# Reading substitutions in a minibinder for dihydroneopterin aldolase

The target is 7,8-dihydroneopterin aldolase, an enzyme of folate biosynthesis, here from a Gammaproteobacteria bacterium.

Target sequence: MDKIFLKNLEVETVIGIWEWEKRLPQKVVFDLELSTDIKVAADSDSIDDALDYKAVAKRIKAIVADHQFELIETLAETIAQTILNEFDVSWLKLKVSKPFAIRDSENVGLIIERTKQEA

Starting binder, 72 residues: GPESAWNIYRRMRRIFKQFEAGGDDEDIIESLRYVVKGLRERGFNREIIREFLEHMADDDDFNEYIEEALNQ

Predicted starting complex, target first:
């Protein structure tokens, strides 16, 4: 399975249940793998035949900007379902990380894997 | 405008490393006062600042530094 990836996409957003979390934005980090078939684009050498990973990144930023999530679980599922529904992507793997959430840890987060047929 | 929230979190991480290394009490308190000042400039009151600092530290041994930094 060919994949396109976005590594370390950083977005500042309000997320969490505590009063300080609602007022002090946190940096949330996304790592994403998306199914794609690179052969069509490789054969034509045409950007029109490639997955628009820039649009995917912009869509993730828009989701985060348009909603104030309390849980990273909800944020992750919303991103996954949005990407599967709006892009020609049948499978994705998404990691959502919060730096500084645990003292002495670089980050903590979750990893989900979703397919369009299982959504 | 106010310093980015990312820089506030980075300063806290540096403060914790200083504390874990047995750093000077007055240096730790002064570093915390800088963070407290930045949060006050963002409109945070004392109670919310304490909530943040206590949550980030999660360490009763650190609470004395927090109270000193809040008192100026």
């Amino acid at each position: 399975m060919d994949k396109i990836f976005l590594k370390n996409l950083e977005v500042e957003t309000v997320i969490g249940i505590w009063e300080w979390e609602k007022r002090l934005p946190q940096k949330v980090v996304f790592d994403l793998e998306l199914s794609t078939d690179i052969k069509v684009a490789a054969d034509s050498d045409s950007i029109d035949d490639a997955l628009d990973y820039k649009a995917v990144a912009k869509r993730i930023k828009a989701i985060v900007a348009d909603h104030q999530f309390e849980l990273i679980e909800t944020l992750a599922e919303t991103i996954a379902q949005t990407i599967l529904n709006e892009f020609d992507v049948s499978w994705l793997k998404l990691k959502v990380s919060k730096p500084f959430a645990i003292r002495d840890s670089e980050n903590v987060g979750l990893i989900i894997e979703r397919t369009k047929q299982e959504a | 405008g106010p310093e980015s929230a990312w820089n506030i979190y980075r300063r806290m991480r540096r403060i914790f490393k200083q504390f874990e290394a047995g750093g000077d009490d007055e240096d730790i308190i002064e570093s915390l006062r800088y963070v407290v000042k930045g949060l006050r400039e963002r409109g945070f009151n004392r109670e919310i600042i304490r909530e943040f600092l206590e949550h980030m530290a999660d360490d009763d041994d650190f609470n004395e530094y927090i109270e000193e930094a809040l008192n100026q």

The site spans two stretches of the target. One includes Trp18, Trp20, Arg23, Leu24 and Pro25, and the other is a loop carrying Phe100 and Arg103. The binder faces them mainly with its first and third helices.

All structures and binding outcomes here are computer predictions, not measurements. Each mutant is built from and compared with the reference, the best design so far. Substitutions are always in the binder.

## R42Y

Q: R42Y would impair predicted recognition of the target. True?

A: Not true; predicted recognition stays steady. In the binder's second helix, tyrosine rests against target Leu24 much as arginine did. Elsewhere, binder Ile8 and Glu51 lose some contacts. The reference keeps Arg42.

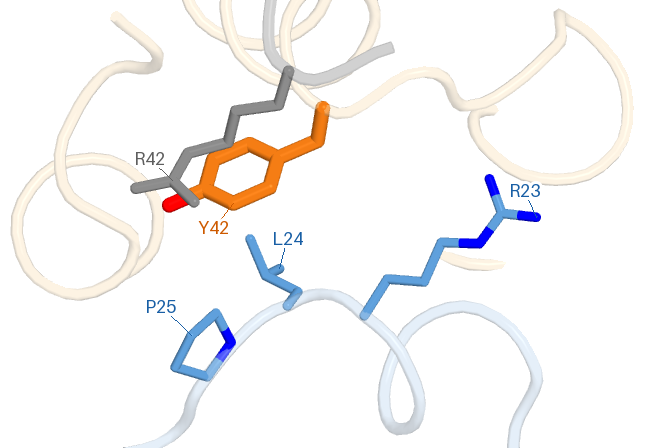
R42Y beside target Arg23, Leu24 and Pro25, with the old side chain gray, the new one orange and target residues blue. The close-ups each come from a single predicted structure, whose polar contacts are dashed; the discussion ignores those that don't recur across predictions.

## S4R and F16K

Q: Do S4R and F16K together leave predicted binding intact?

A: No, they impair it and are dropped. Binder Ser4 had no lasting contact with the target, while Phe16 lay against target Arg103. The mutant cannot be placed reliably. Lysine might repel that arginine, but neither substitution can be blamed individually.

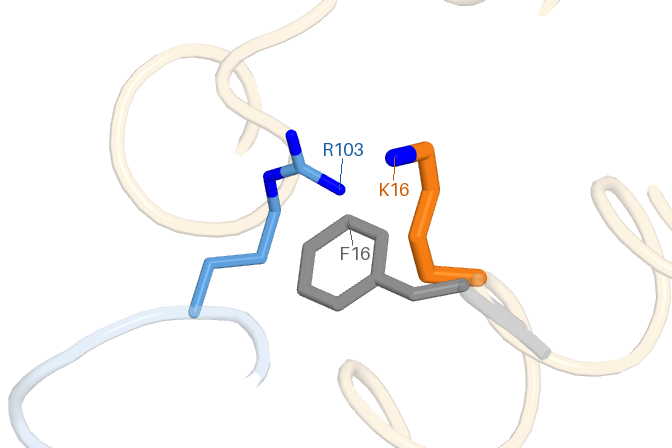
F16K with target Arg103.

## E20L

Q: Is the E20L mutant predicted to bind the target more strongly?

A: No, it appears comparable. Binder Glu20, in the first helix, forms a salt bridge with target Arg103 but also sits near the negative Asp104. Leucine engages neither, so losing an attraction and a repulsion may roughly cancel. Glu20 stays.

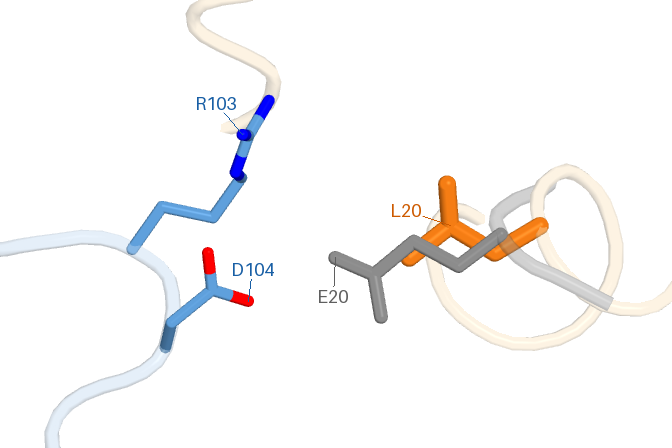
E20L with target Arg103 and Asp104.

## Y9E

Q: Would Y9E disrupt modelled binding?

A: Yes, modelled binding is disrupted. From the first helix, binder Tyr9 touches target Trp20, Leu24, Gln26 and Phe100, linking both stretches of the site. With glutamate, no convincing arrangement emerges, plausibly because a charge replaces a ring in largely nonpolar surroundings. Tyr9 stays.

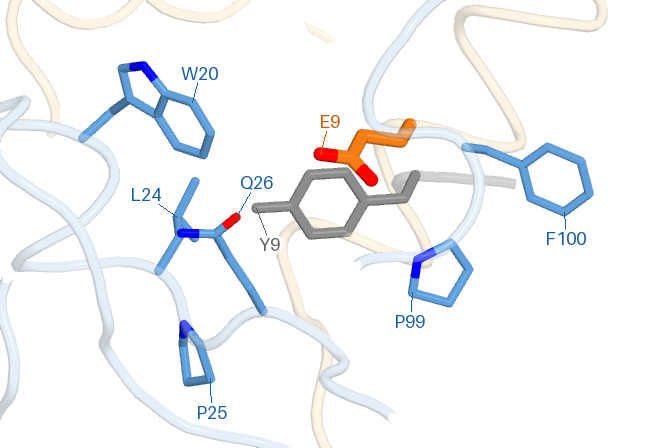
Y9E among target Trp20, Leu24, Pro25, Gln26, Pro99 and Phe100.

## F44M and H55Q

Q: F44M with H55Q would impair predicted recognition. True?

A: Not true; recognition is predicted to improve. In a binder loop, Met44 keeps phenylalanine's contacts with target Trp20 and Arg23 but lets go of Leu24. In the third helix, Gln55 still touches target Trp18 and hydrogen-bonds to Trp20, where histidine only packed. Binder Tyr9 also gains a hydrogen bond to the backbone of target Pro25.

Flexible methionine may fit better, or glutamine's amide may suit the tryptophan's ring NH, but the credit cannot be divided. This mutant becomes the reference.

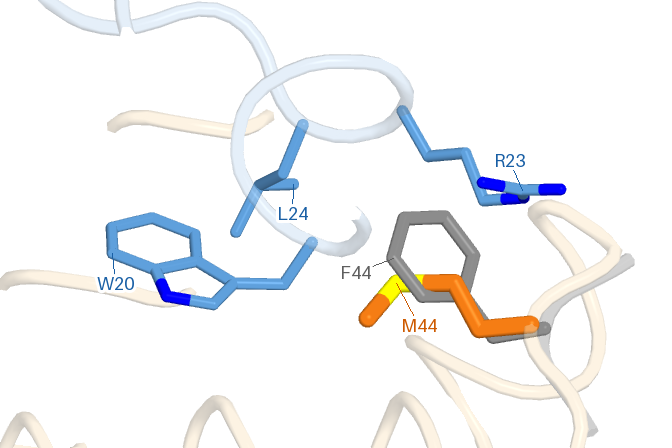
F44M against target Trp20, Arg23 and Leu24.

## F16L

Q: Does F16L leave predicted binding intact?

A: Yes, essentially untouched. Leucine lies against target Arg103 as phenylalanine did, suggesting that this first-helix position can manage with a nonpolar side chain that has no ring. The reference retains Phe16.

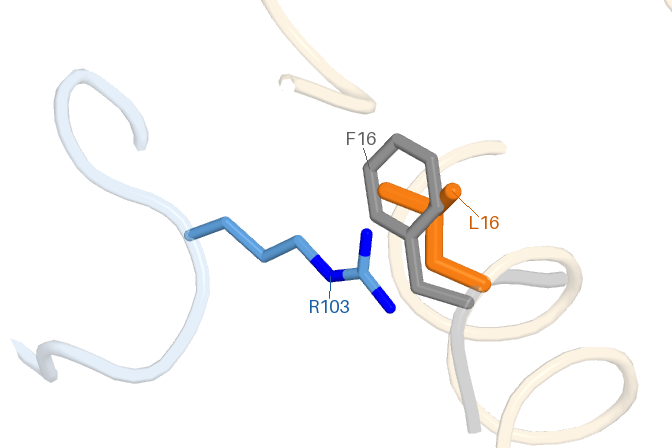
F16L next to target Arg103.

## A5F

Q: Is the A5F mutant predicted to bind more strongly?

A: No, it appears to bind more weakly. Near the start of the first helix, binder Ala5 fits against target Leu24 and Pro25. Phenylalanine reaches Leu24 and Trp20 instead, while binder Tyr9 loses both of those partners and its hydrogen bond. The new ring probably crowds the tyrosine, and the substitution is discarded.

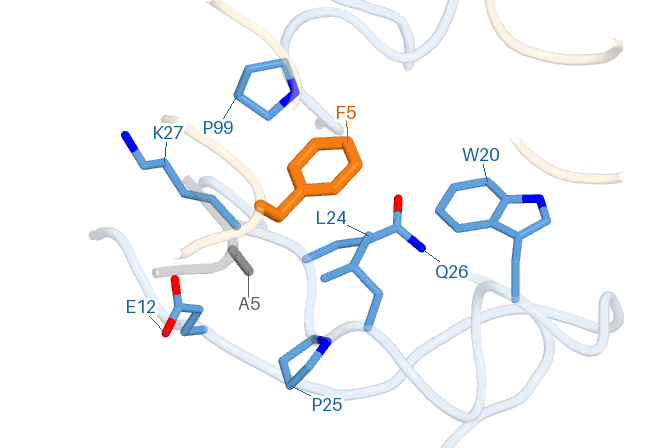
A5F with target Trp20, Leu24, Pro25 and their neighbours.

## A5P

Q: Would A5P disrupt modelled binding?

A: No, modelled binding looks undisturbed. Proline preserves alanine's contacts with target Leu24 and Pro25. It is compact, and helices often tolerate it in their first turn. With no gain, Ala5 remains.

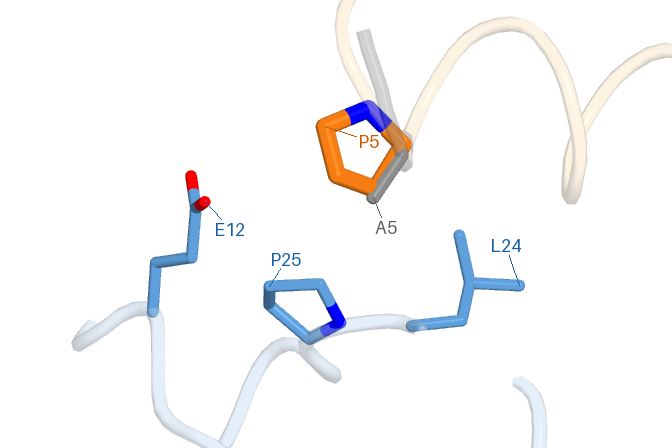
A5P near target Glu12, Leu24 and Pro25.

## Q55V

Q: Q55V would impair predicted recognition. True?

A: True, recognition is predicted to suffer. Binder Gln55 touches target Trp18 and hydrogen-bonds to Trp20, whereas valine merely grazes Trp20. A short, wholly nonpolar side chain seems a poor match here, so Gln55 stays.

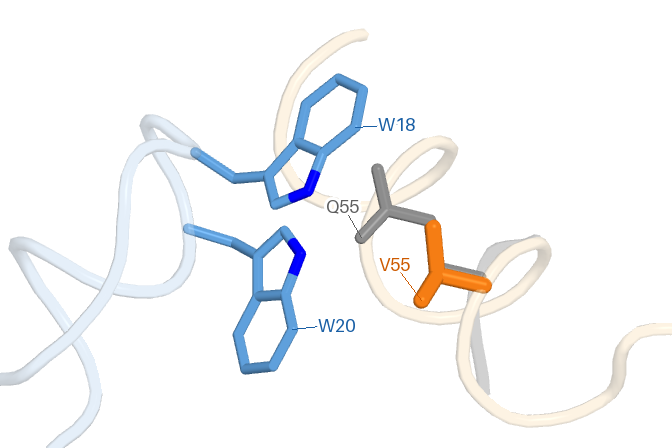
Q55V beside target Trp18 and Trp20.

## Y9W

Q: Does Y9W leave predicted binding intact?

A: Yes, it is about the same. Tryptophan reproduces tyrosine's packing and its hydrogen bond to the backbone of target Pro25, although binder Ala5 and Glu51 lose some contacts. The site apparently accepts a larger aromatic without rewarding it. Tyr9 is kept.

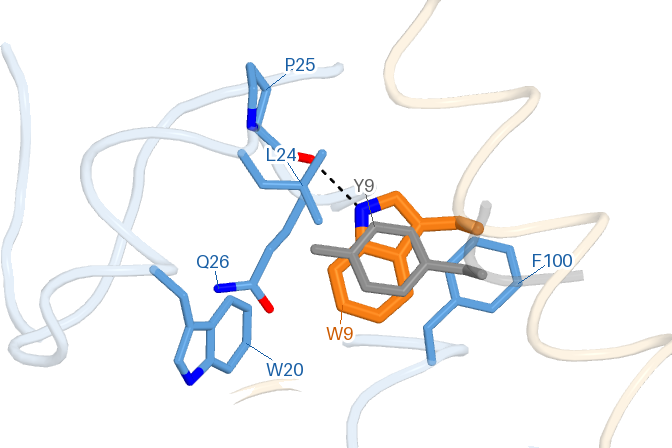
Y9W among target Trp20, Leu24, Pro25, Gln26 and Phe100.

## R42Y alongside Met44 and Gln55

Q: Is R42Y predicted to bind more strongly in this background?

A: Yes, it appears to bind more strongly. Arginine touched only target Leu24, but the tyrosine now covers Pro25 too, a nonpolar pair well suited to a flat ring. The backbone of binder Gly43 gains a hydrogen bond to target Arg23, and binder Met44 reaches target Leu24.

The same substitution was neutral earlier, so its value seems to depend on its surroundings, perhaps on nearby Met44. Tyr42 joins the reference.

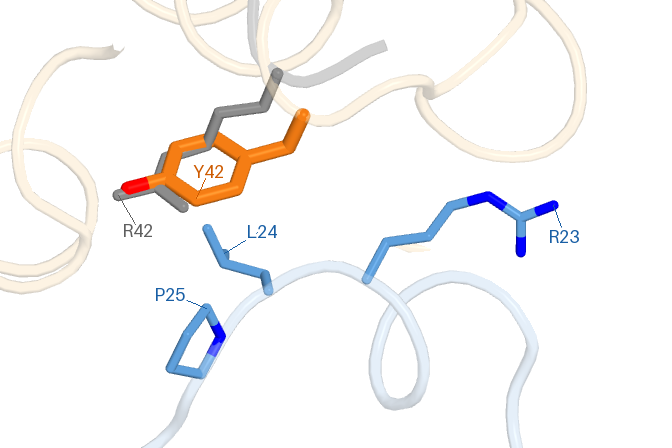
R42Y with target Arg23, Leu24 and Pro25.

## Q55T

Q: Would Q55T disrupt modelled binding?

A: No, modelled binding holds level. Threonine sits against target Trp20, giving up glutamine's hydrogen bond and its contact with Trp18. That bond therefore looks dispensable. Threonine resembles valine in shape, so polarity may matter here, though the two were tried in different references. Gln55 remains.

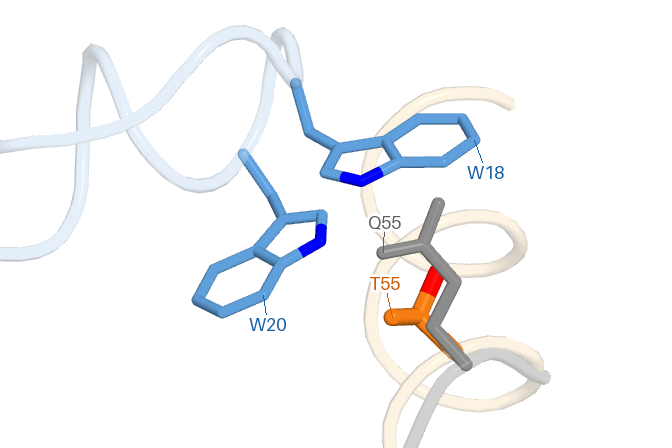
Q55T beside target Trp18 and Trp20.

## Y9W and M56Y

Q: Y9W with M56Y would impair predicted recognition. True?

A: True, predicted recognition is impaired. Binder Trp9 keeps its packing but loses the hydrogen bond to target Pro25. In the third helix, Met56 only brushed target Phe100 and Arg103, while Tyr56 leans on Arg103 and bonds to it through its own backbone. However, binder Asp59 loses its salt bridge to that arginine, and binder Arg13 its hydrogen bonds to the backbone of target Pro99 and Ser105.

Y9W alone was neutral in an earlier reference, so suspicion falls on M56Y or the combination. Neither is kept.

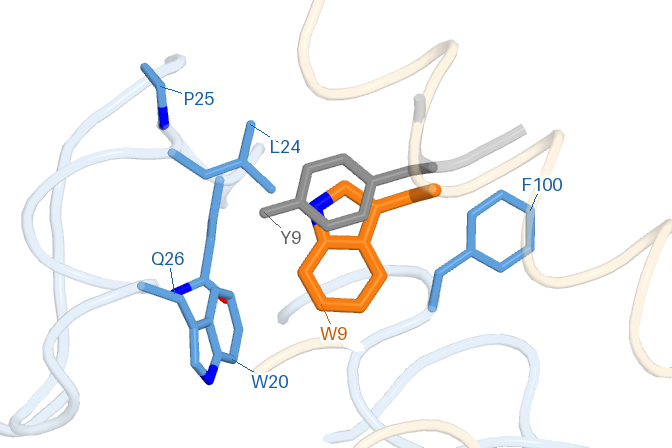
Y9W with target Trp20, Leu24, Pro25, Gln26 and Phe100.

## E51H

Q: Does E51H leave predicted binding intact?

A: Yes, it hardly changes. In the third helix, histidine packs against target Trp18 and Trp20 as glutamate did, but lacks its hydrogen bonds to the backbone of Glu19 and Trp20. Packing may be the more important job here. Glu51 stays.

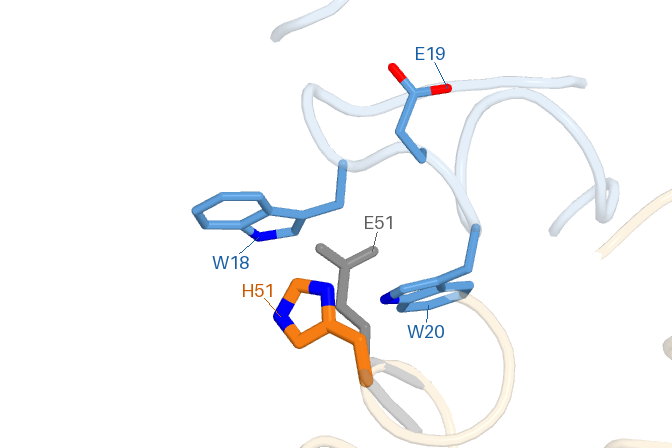
E51H against target Trp18, Glu19 and Trp20.

## W6T

Q: Is the W6T mutant predicted to bind more strongly?

A: Yes, it appears to bind more strongly. Binder Trp6, in the first helix, lay against target Lys27 and Phe100. Threonine keeps the Phe100 contact and hydrogen-bonds to target Glu12 through both side chain and backbone. Binder Arg13 also gains a hydrogen bond to the backbone of target Ile102.

A hydroxyl and the exposed backbone NH groups at the start of a helix are natural partners for a carboxylate, which may explain why the smaller residue does better. Thr6 enters the reference.

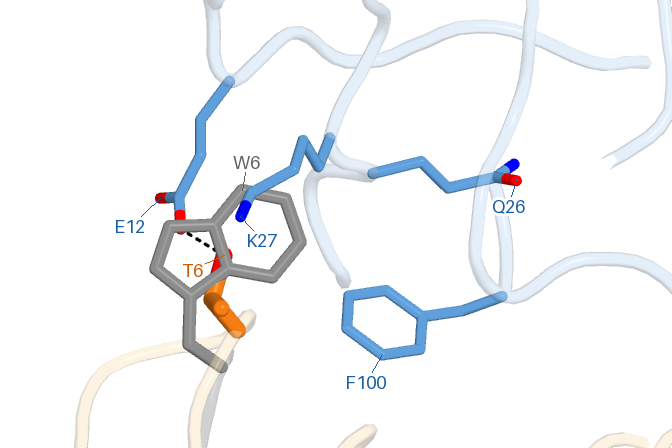
W6T with target Glu12, Gln26, Lys27 and Phe100.

## Y9S and F52V

Q: Would Y9S with F52V disrupt modelled binding?

A: Yes, modelled binding is severely disrupted. Binder Tyr9 and Phe52, on the first and third helices, both press against target Trp20 and Leu24. Shrinking them together probably hollows out the interface, and no dependable placement is found. The pair is rejected, with each one's share unresolved.

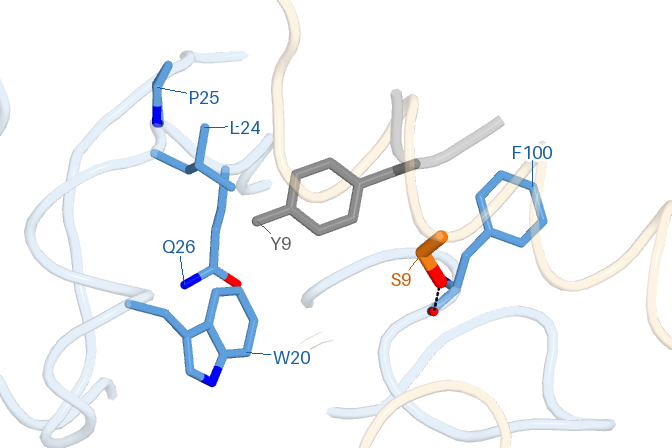
Y9S among target Trp20, Leu24, Pro25, Gln26 and Phe100.

## A5P and Y9F

Q: A5P with Y9F would impair predicted recognition. True?

A: Not true; predicted recognition stays steady. Binder Pro5 keeps target Leu24 and Pro25 and adds Glu12. Phe9 retains all of tyrosine's packing without the hydrogen bond, suggesting that the ring matters more than the hydroxyl. The binder's salt bridges to target Arg103 also disappear, with no evident net cost. The reference is unchanged.

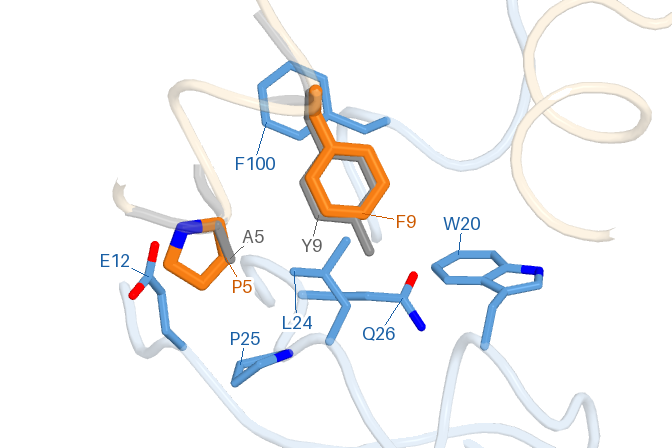
Y9F and A5P with target Glu12, Trp20, Leu24, Pro25, Gln26 and Phe100.

## Y9S

Q: Does Y9S alone leave predicted binding intact?

A: No, it impairs it greatly. Of tyrosine's partners, serine reaches only target Phe100. Binder Ala5 also loses target Pro25, and binder Thr6 its hydrogen bonds to target Glu12, as though the ring had steadied this end of the helix. Y9S thus does heavy damage even without F52V, and Tyr9 stays.

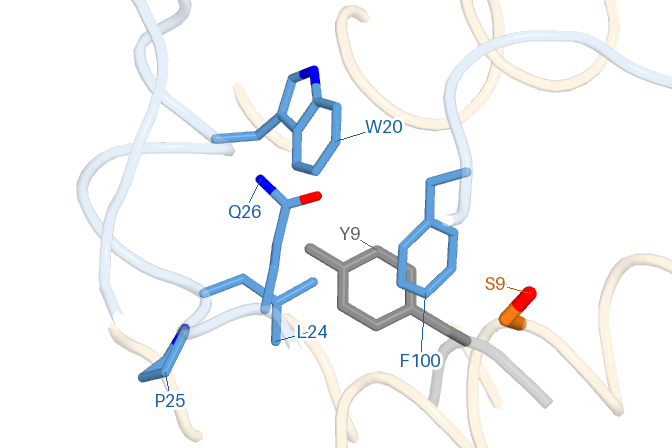
Y9S with target Trp20, Leu24, Pro25, Gln26 and Phe100.

## What this target wants

The best design carries W6T, R42Y, F44M and H55Q. It is predicted to bind far better than the starting binder, with a confidently modelled interface.

Final sequence: GPESATNIYRRMRRIFKQFEAGGDDEDIIESLRYVVKGLREYGMNREIIREFLEQMADDDDFNEYIEEALNQ

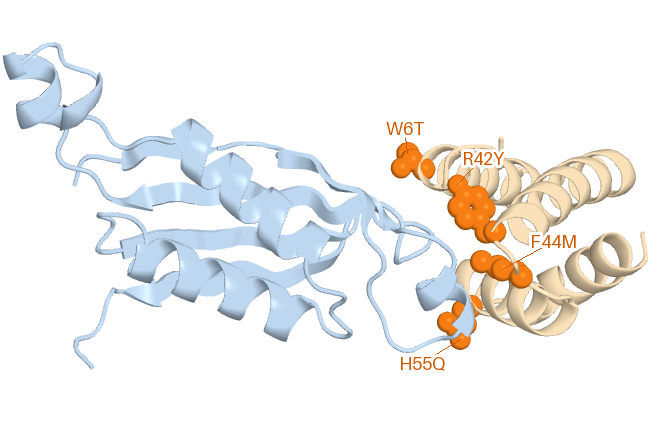
The final complex, with the target pale blue, the binder pale orange and the side chains that differ from the start as orange spheres.

Above all, the predictions favor an aromatic ring at binder position 9, between target Trp20, Leu24 and Phe100. Nearby, they favor a compact residue at 5 and threonine at 6, facing target Glu12. Tyrosine at 42 covers target Leu24 and Pro25, and helps once Met44 and Gln55 are present. Binder position 55 seems to prefer a polar side chain beside target Trp20.

Binder Phe52 adds nonpolar packing and Arg13 bonds to the backbone of the target's Phe100 loop, though neither was varied alone. Binder positions 16, 20 and 51 each tolerate a replacement, and the salt bridges to target Arg103 look less critical than the aromatic anchor.

The predictions argue against serine or glutamate at binder position 9, a bulky ring at 5 and valine at 55, as well as the pairings S4R with F16K and Y9W with M56Y.